# Side-chain substitutions in a minibinder against toxin YoeB

Target, the bacterial toxin YoeB: MKIKDLRDDIYEYIKTHNIVKKYEKAKKLFENDPFYPSLNTELLEPKDRLIYSFRLDKKYRAIFIYTDTNTIEIVAITNHYR

Starting design, a minibinder of 71 residues: MEEKIREMFKKIEKGETKYMFELVGIARENPELYDLVLRLAKESLKKIEKTKNKNLIKQAKRFIDMLEALR

This is the structural model for those sequences.
Amino acid sequence: MKIKDLRDDIYEYIKTHNIVKKYEKAKKLFENDPFYPSLNTELLEPKDRLIYSFRLDKKYRAIFIYTDTNTIEIVAITNHYR
Amino acid sequence: MEEKIREMFKKIEKGETKYMFELVGIARENPELYDLVLRLAKESLKKIEKTKNKNLIKQAKRFIDMLEALR
């Protein structure tokens, strides 16, 4: 799996919240195995929108979609996911 | 392509979970393969459930939910 380079606004978000290293660690795990246990990768409700998430840590999640067979795009980082 | 997909499921049953998300992508991009992928995923889940590997069971169930959402 490949994660596209972050949009500038999302990169600024992770810089501002001091989670760049956490993101880079999670990205490496995800690109090797999206189902690596600590990522807790899941399909979000409503399921038919095909929007997914994985954990960066206990607080932050990356929200993503497929853009190709083996490529995903991060569309948001959030610290409160419900 | 079918032979490659069957090989990926054999690896998943041995715990190589990285192929699960790749298979979701394949089913998403190749509608003609959807029924095959979903059927094999359900067969693999039955085998996986016979193990006591709680993480692999959880991952396999999530994988199937992701496949079913593509319909």

The site on YoeB combined a hydrophobic patch (Pro34, Phe35, Leu50, Tyr52, Phe64 and Tyr66) with polar residues such as Asp33, Asn40, Glu42, Lys47 and Asp68. The binder's helix 2 ran past target Asp33, Phe35 and Tyr66, while helix 4 met Phe35, the loop from Asn40 to Glu42, and Lys47.

All structures and binding effects here were computed, and only experiments could confirm them. Each mutant was built on and compared with the working design, meaning the best one up to that point.

## 1. M66W

M66W, in helix 4, was predicted to be neutral. Binder Met66 lay against target Phe35, Thr41, Glu42 and Tyr52, and tryptophan kept these neighbours while reaching Leu43. However, hydrogen bonds from binder Gln59 to the target's Phe35 backbone and from binder Arg62 to target Asn40 disappeared, perhaps cancelling the extra packing. Methionine stayed.

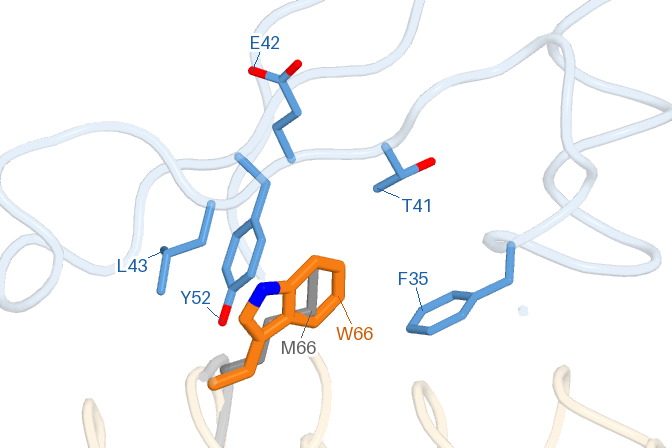
M66W beside target Phe35, Leu43 and Tyr52, with the old side chain in gray, the new one in orange and target residues in blue. Each close-up shows one of several predicted models, with close polar atoms joined by dashes; the text goes by what most predictions agree on, which may be fewer bonds.

## 2. R28E

Reversing a charge in helix 2 with R28E was predicted to be deleterious. Both side chains rested on target Tyr66, but in the mutant, binder Arg62 lost its hydrogen bond to the target's Thr41 backbone. Another acid may also have been unwelcome where binder Glu29 already sat close to target Asp68.

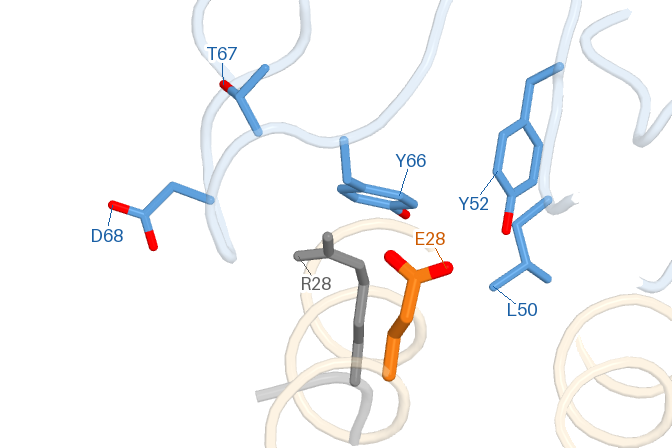
R28E with target Tyr66, Thr67 and Asp68.

## 3. R62T/M66F

The helix 4 pair R62T/M66F came out neutral in the prediction. Threonine gave up the arginine's hydrogen bonds to target Asn40 and the Thr41 backbone and leaned on Phe35 instead. Phenylalanine kept the methionine's contacts and added target Leu43. New packing may have offset the lost polar bonds, but neither substitution was kept.

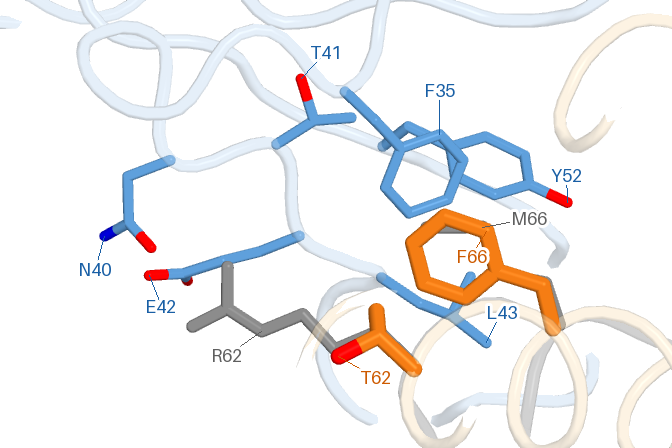
R62T/M66F with target Phe35, Asn40, Thr41 and Leu43.

## 4. A69K

A69K, near the end of helix 4, was predicted to be strongly deleterious. Binder Ala69 had sat against target Lys47, and the mutant could not be placed reliably on the target, leaving no new contacts to interpret. A long, positive side chain facing another lysine could plausibly have caused both crowding and repulsion.

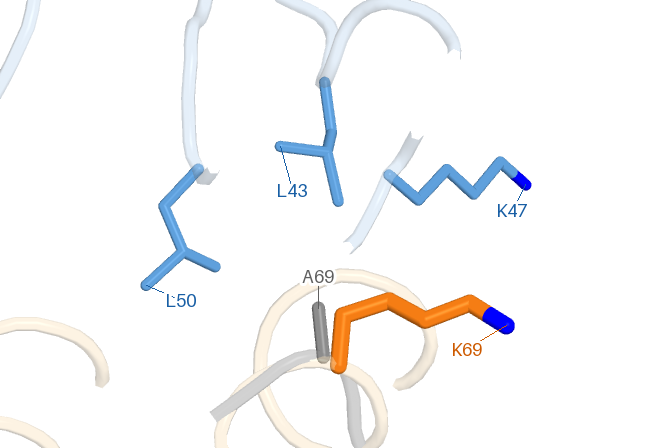
A69K with target Leu43, Lys47 and Leu50.

## 5. N55Q

The prediction for N55Q, in helix 4, was beneficial. Binder Asn55 had made no consistent contact with the target, whereas glutamine reached target Pro37. The extra methylene probably let the same amide chemistry span the gap and extend the interface. N55Q entered the working design.

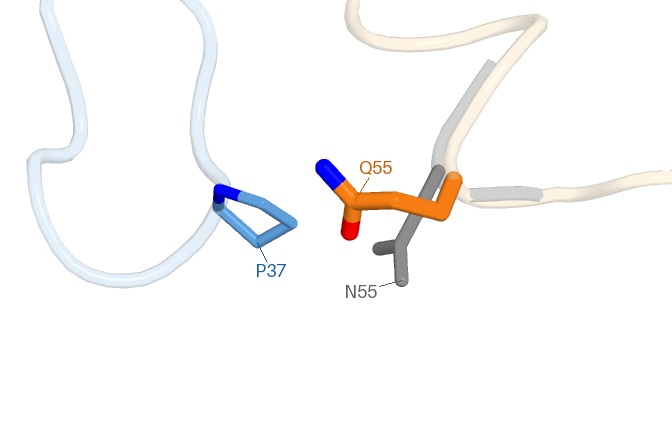
N55Q with target Pro37.

## 6. F21V/Q59I

F21V/Q59I, which altered both interface helices, was predicted to be strongly deleterious. Binder Phe21 had nestled among target Met1, Phe30, Pro34, Phe35, Tyr52, Phe64 and Tyr66, and binder Gln59 had hydrogen-bonded to the Phe35 backbone. The mutant gave no dependable model of the complex.

Valine may have been too short for the hydrophobic patch, isoleucine has no side-chain hydrogen bond donor, and β-branched residues often suit helices poorly. The blame could not be divided between the two.

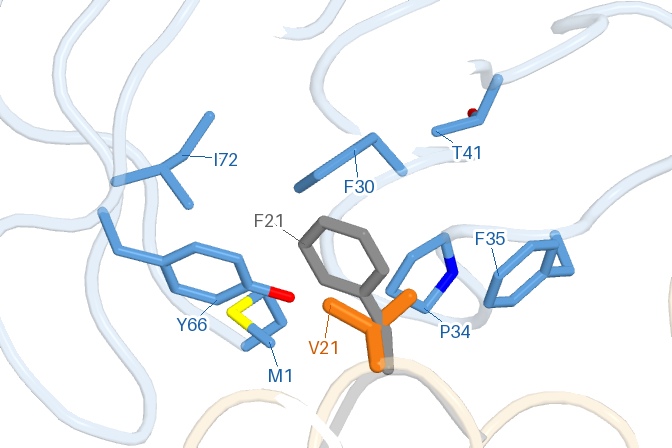
F21V with target Pro34, Phe35 and Tyr66.

## 7. T17M

In helix 2, T17M had a deleterious predicted effect. Binder Thr17 had hydrogen-bonded to target Asp33, while methionine only grazed Asp33 and Phe35. The bond from the binder's Lys18 backbone to Asp33 also vanished, and target Thr41 now touched binder Phe21 instead of Met66. The small hydroxyl side chain seemed to help seat this end of the helix.

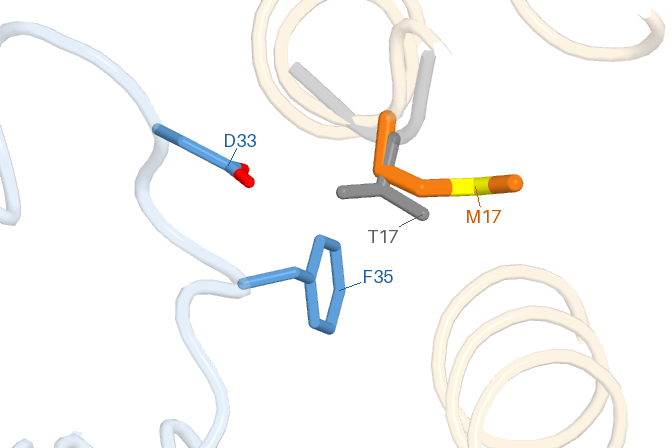
T17M with target Asp33 and Phe35.

## 8. M66Y

M66Y was predicted to be deleterious. Like methionine, the new tyrosine touched target Phe35, Glu42 and Tyr52. It also reached Leu43 and exchanged packing against Thr41 for a hydrogen bond to that residue's backbone. Elsewhere, binder Glu22 met target Asn70, and binder Arg62 lost its bond to target Asn40.

That bond had also been lost in the neutral M66W, so the contacts did not explain the result well. One possibility was that partly burying the hydroxyl cost more than its hydrogen bond returned.

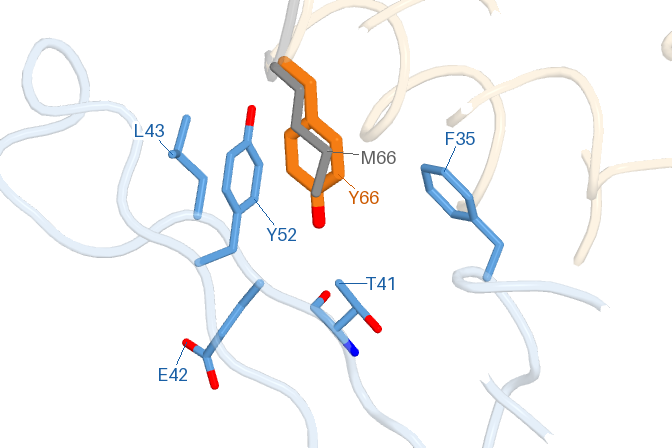
M66Y with target Phe35, Thr41, Leu43 and Tyr52.

## 9. A69K

Tried again with Gln55 in the binder, A69K was once more predicted to be strongly deleterious. This time the complex could be modelled: alanine had touched target Lys47, and lysine lay against both Lys47 and Leu43. Binder Arg62 lost its bond to the target's Thr41 backbone. This supported the idea that bulk or positive charge here disturbed the seating of helix 4.

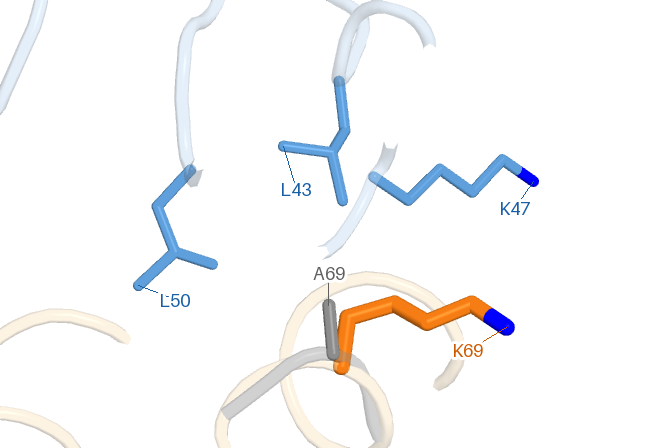
A69K alongside target Leu43, Lys47 and Leu50.

## 10. F21M

F21M, in helix 2, was predicted to be strongly beneficial. Methionine kept the contacts with target Pro34, Phe35, Phe64 and Tyr66, along with the backbone hydrogen bond to Tyr66, but shed those with Met1, Phe30 and Tyr52. Around it, binder Arg28 gained a hydrogen bond to the target's Tyr66 backbone, binder Arg62 settled against target Phe35, and binder Glu22 reached target Asn70.

A flexible hydrophobic chain may have fitted the patch better than a rigid ring, letting both helices sit more comfortably even though the residue itself touched less. F21M joined N55Q in the working design.

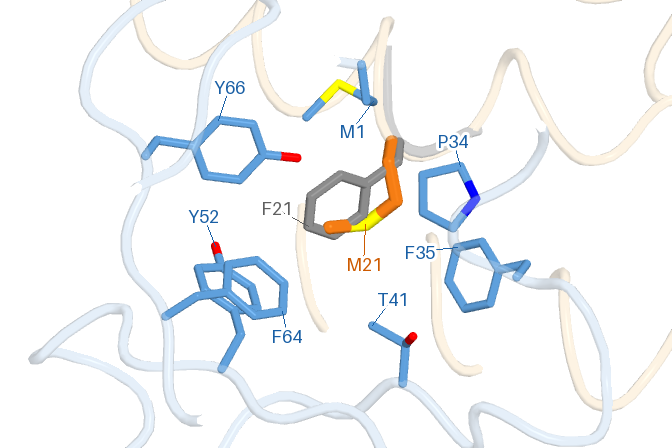
F21M with target Pro34, Phe35, Phe64 and Tyr66.

## 11. T17H/M21F

A strongly deleterious effect was predicted for T17H/M21F. Histidine preserved the threonine's hydrogen bond to target Asp33 and added contact with Phe35, while phenylalanine recovered target Met1, Phe30 and Tyr52. Undoing F21M probably accounted for much of the loss, although the histidine's own effect was not isolated.

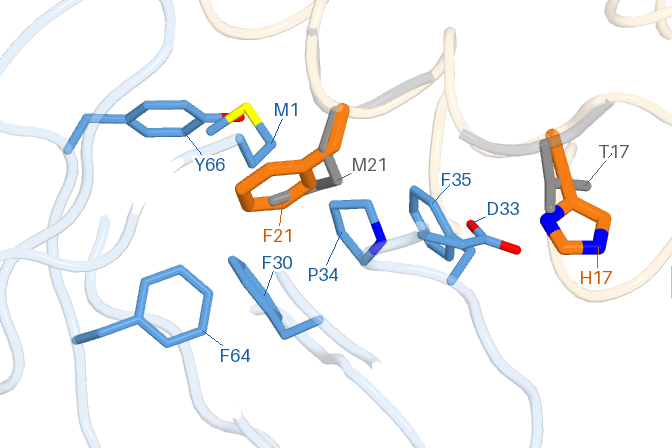
T17H/M21F with target Asp33, Phe35, Phe64 and Tyr66.

## 12. K18R

K18R, in helix 2, was predicted to be neutral. Lysine and arginine both lay against target Asp33 and hydrogen-bonded to it through their backbone. A main-chain bond would be expected to survive an exchange between two long, positive side chains. The working design retained Lys18.

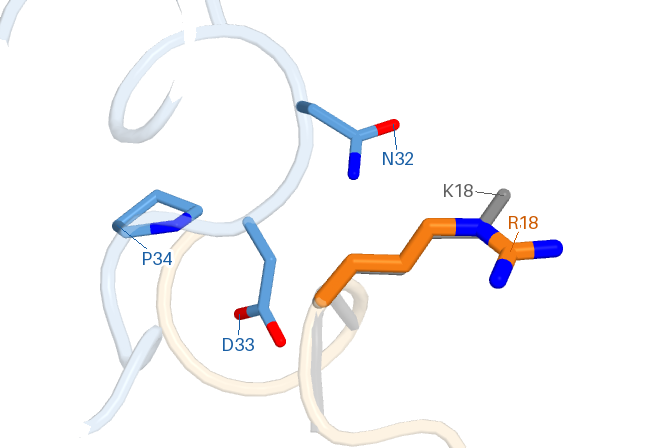
K18R with target Asn32, Asp33 and Pro34.

## 13. T17K

The computed effect of T17K was deleterious. Lysine replaced the threonine's hydrogen bond with a salt bridge to target Asp33 and touched Phe35, while binder Met21 reached target Met1. Against that, the binder lost the Lys18 backbone bond to Asp33 and the contact between its Phe63 and target Phe35.

T17M had broken the same backbone bond, suggesting that long, flexible side chains here upset the local geometry even when the charge was complementary.

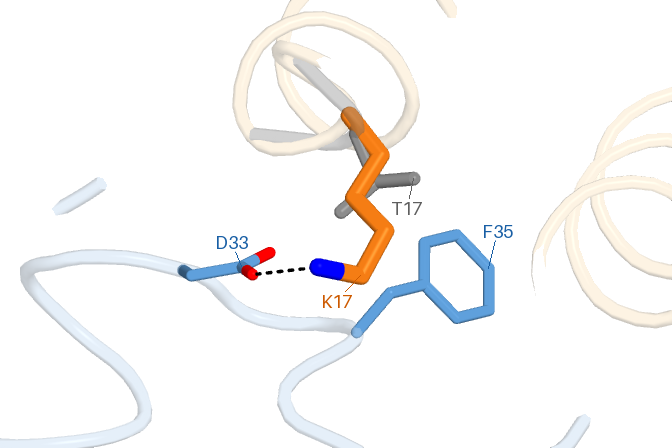
T17K with target Asp33 and Phe35.

## 14. R28F

R28F was predicted to be deleterious. Phenylalanine stayed against target Tyr66 and added Leu50, but could not make the arginine's hydrogen bond to the Tyr66 backbone. Binder Glu29 also came into contact with target Asp68, a like charge. Together with R28E, this suggested that a positive hydrogen bond donor suited this acidic edge of the site.

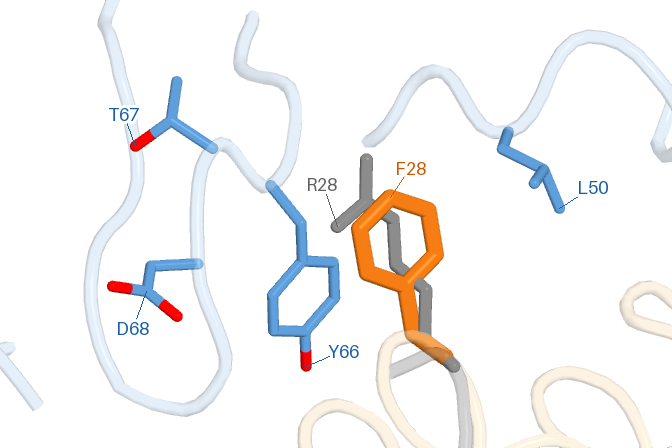
R28F with target Leu50, Tyr66 and Asp68.

## 15. E22Q/Q59N

E22Q/Q59N, spanning helices 2 and 4, was predicted to be beneficial. Binder Glu22 had rested on target Asn70, whereas glutamine only brushed Met1, Thr69 and Asn70. Binder Asn59 stayed against target Phe35 without the glutamine's hydrogen bond to its backbone. The gains appeared elsewhere: binder Met21 reached target Met1, and binder Arg62 formed a salt bridge with target Glu42.

Removing a negative charge may have helped at a site carrying several acids, or the shorter amide may have given Arg62 room. Neither substitution was tested alone, and both were carried forward.

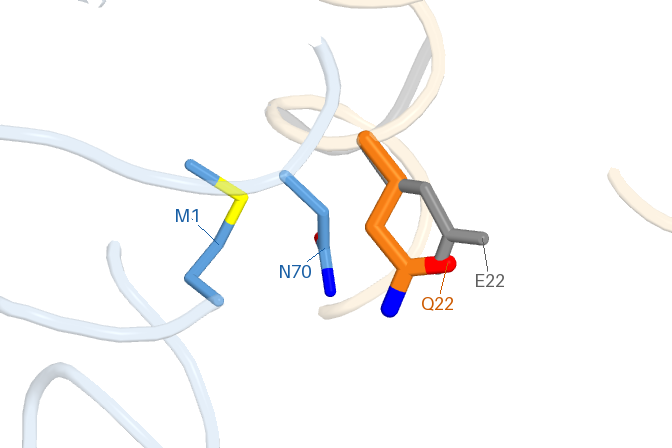
E22Q with target Met1 and Asn70.

## 16. K18R/G25A

The helix 2 pair K18R/G25A was predicted to be strongly deleterious. Arginine kept the lysine's contacts with target Asp33, while alanine pressed against target Tyr66 and Thr69, which glycine had only skimmed. Binder Met21 lost target Met1, and binder Arg62 lost target Phe35. A new hydrogen bond from binder Asn59 to the Phe35 backbone and the separation of binder Glu29 from target Asp68 did not compensate.

Since K18R alone had been neutral in an earlier working design, G25A was the likelier cause. Its methyl group may have wedged the helix away from the target.

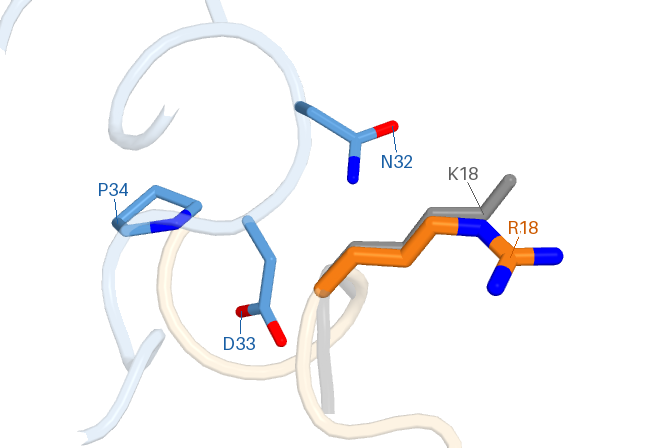
K18R beside target Asn32, Asp33 and Pro34.

## The final design and what YoeB wanted from a binder

The best design was F21M/E22Q/N55Q/Q59N, predicted to be far better than the start, with a confidently modelled interface.

Final sequence: MEEKIREMFKKIEKGETKYMMQLVGIARENPELYDLVLRLAKESLKKIEKTKNKQLIKNAKRFIDMLEALR

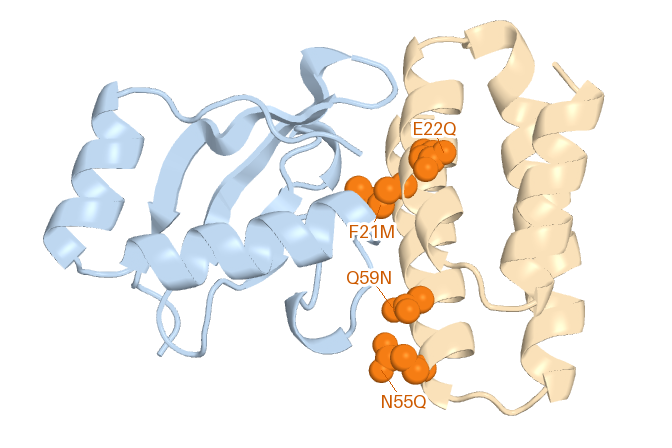
The whole final complex, with the target in pale blue, the binder in pale orange and the side chains that differ from the start as orange spheres.

On helix 2, the predictions favored a flexible hydrophobic residue, Met21, against target Pro34, Phe35, Phe64 and Tyr66. They favored polar anchors on either side of it: the small Thr17 and the Lys18 backbone bonding to target Asp33, and Arg28 bonding to the target's Tyr66 backbone. Binder position 25 probably needed to remain glycine.

On helix 4, they favored Gln55 reaching target Pro37 and a small Ala69 opposite target Lys47, while Asn59 was favored as a pair with Gln22 on helix 2. Binder Met20, Met21, Asn59, Arg62, Phe63 and Met66 surrounded target Phe35, making it the hub of the modelled interface. Binder positions 62 and 66 tolerated some change, but without predicted gain.

The predictions argued against methionine or lysine at binder position 17, phenylalanine at 21, the F21V/Q59I pair, glutamate or phenylalanine at 28, tyrosine at 66 and lysine at 69. Several of these added contacts of their own, so a side chain was best judged by what happened across the whole interface.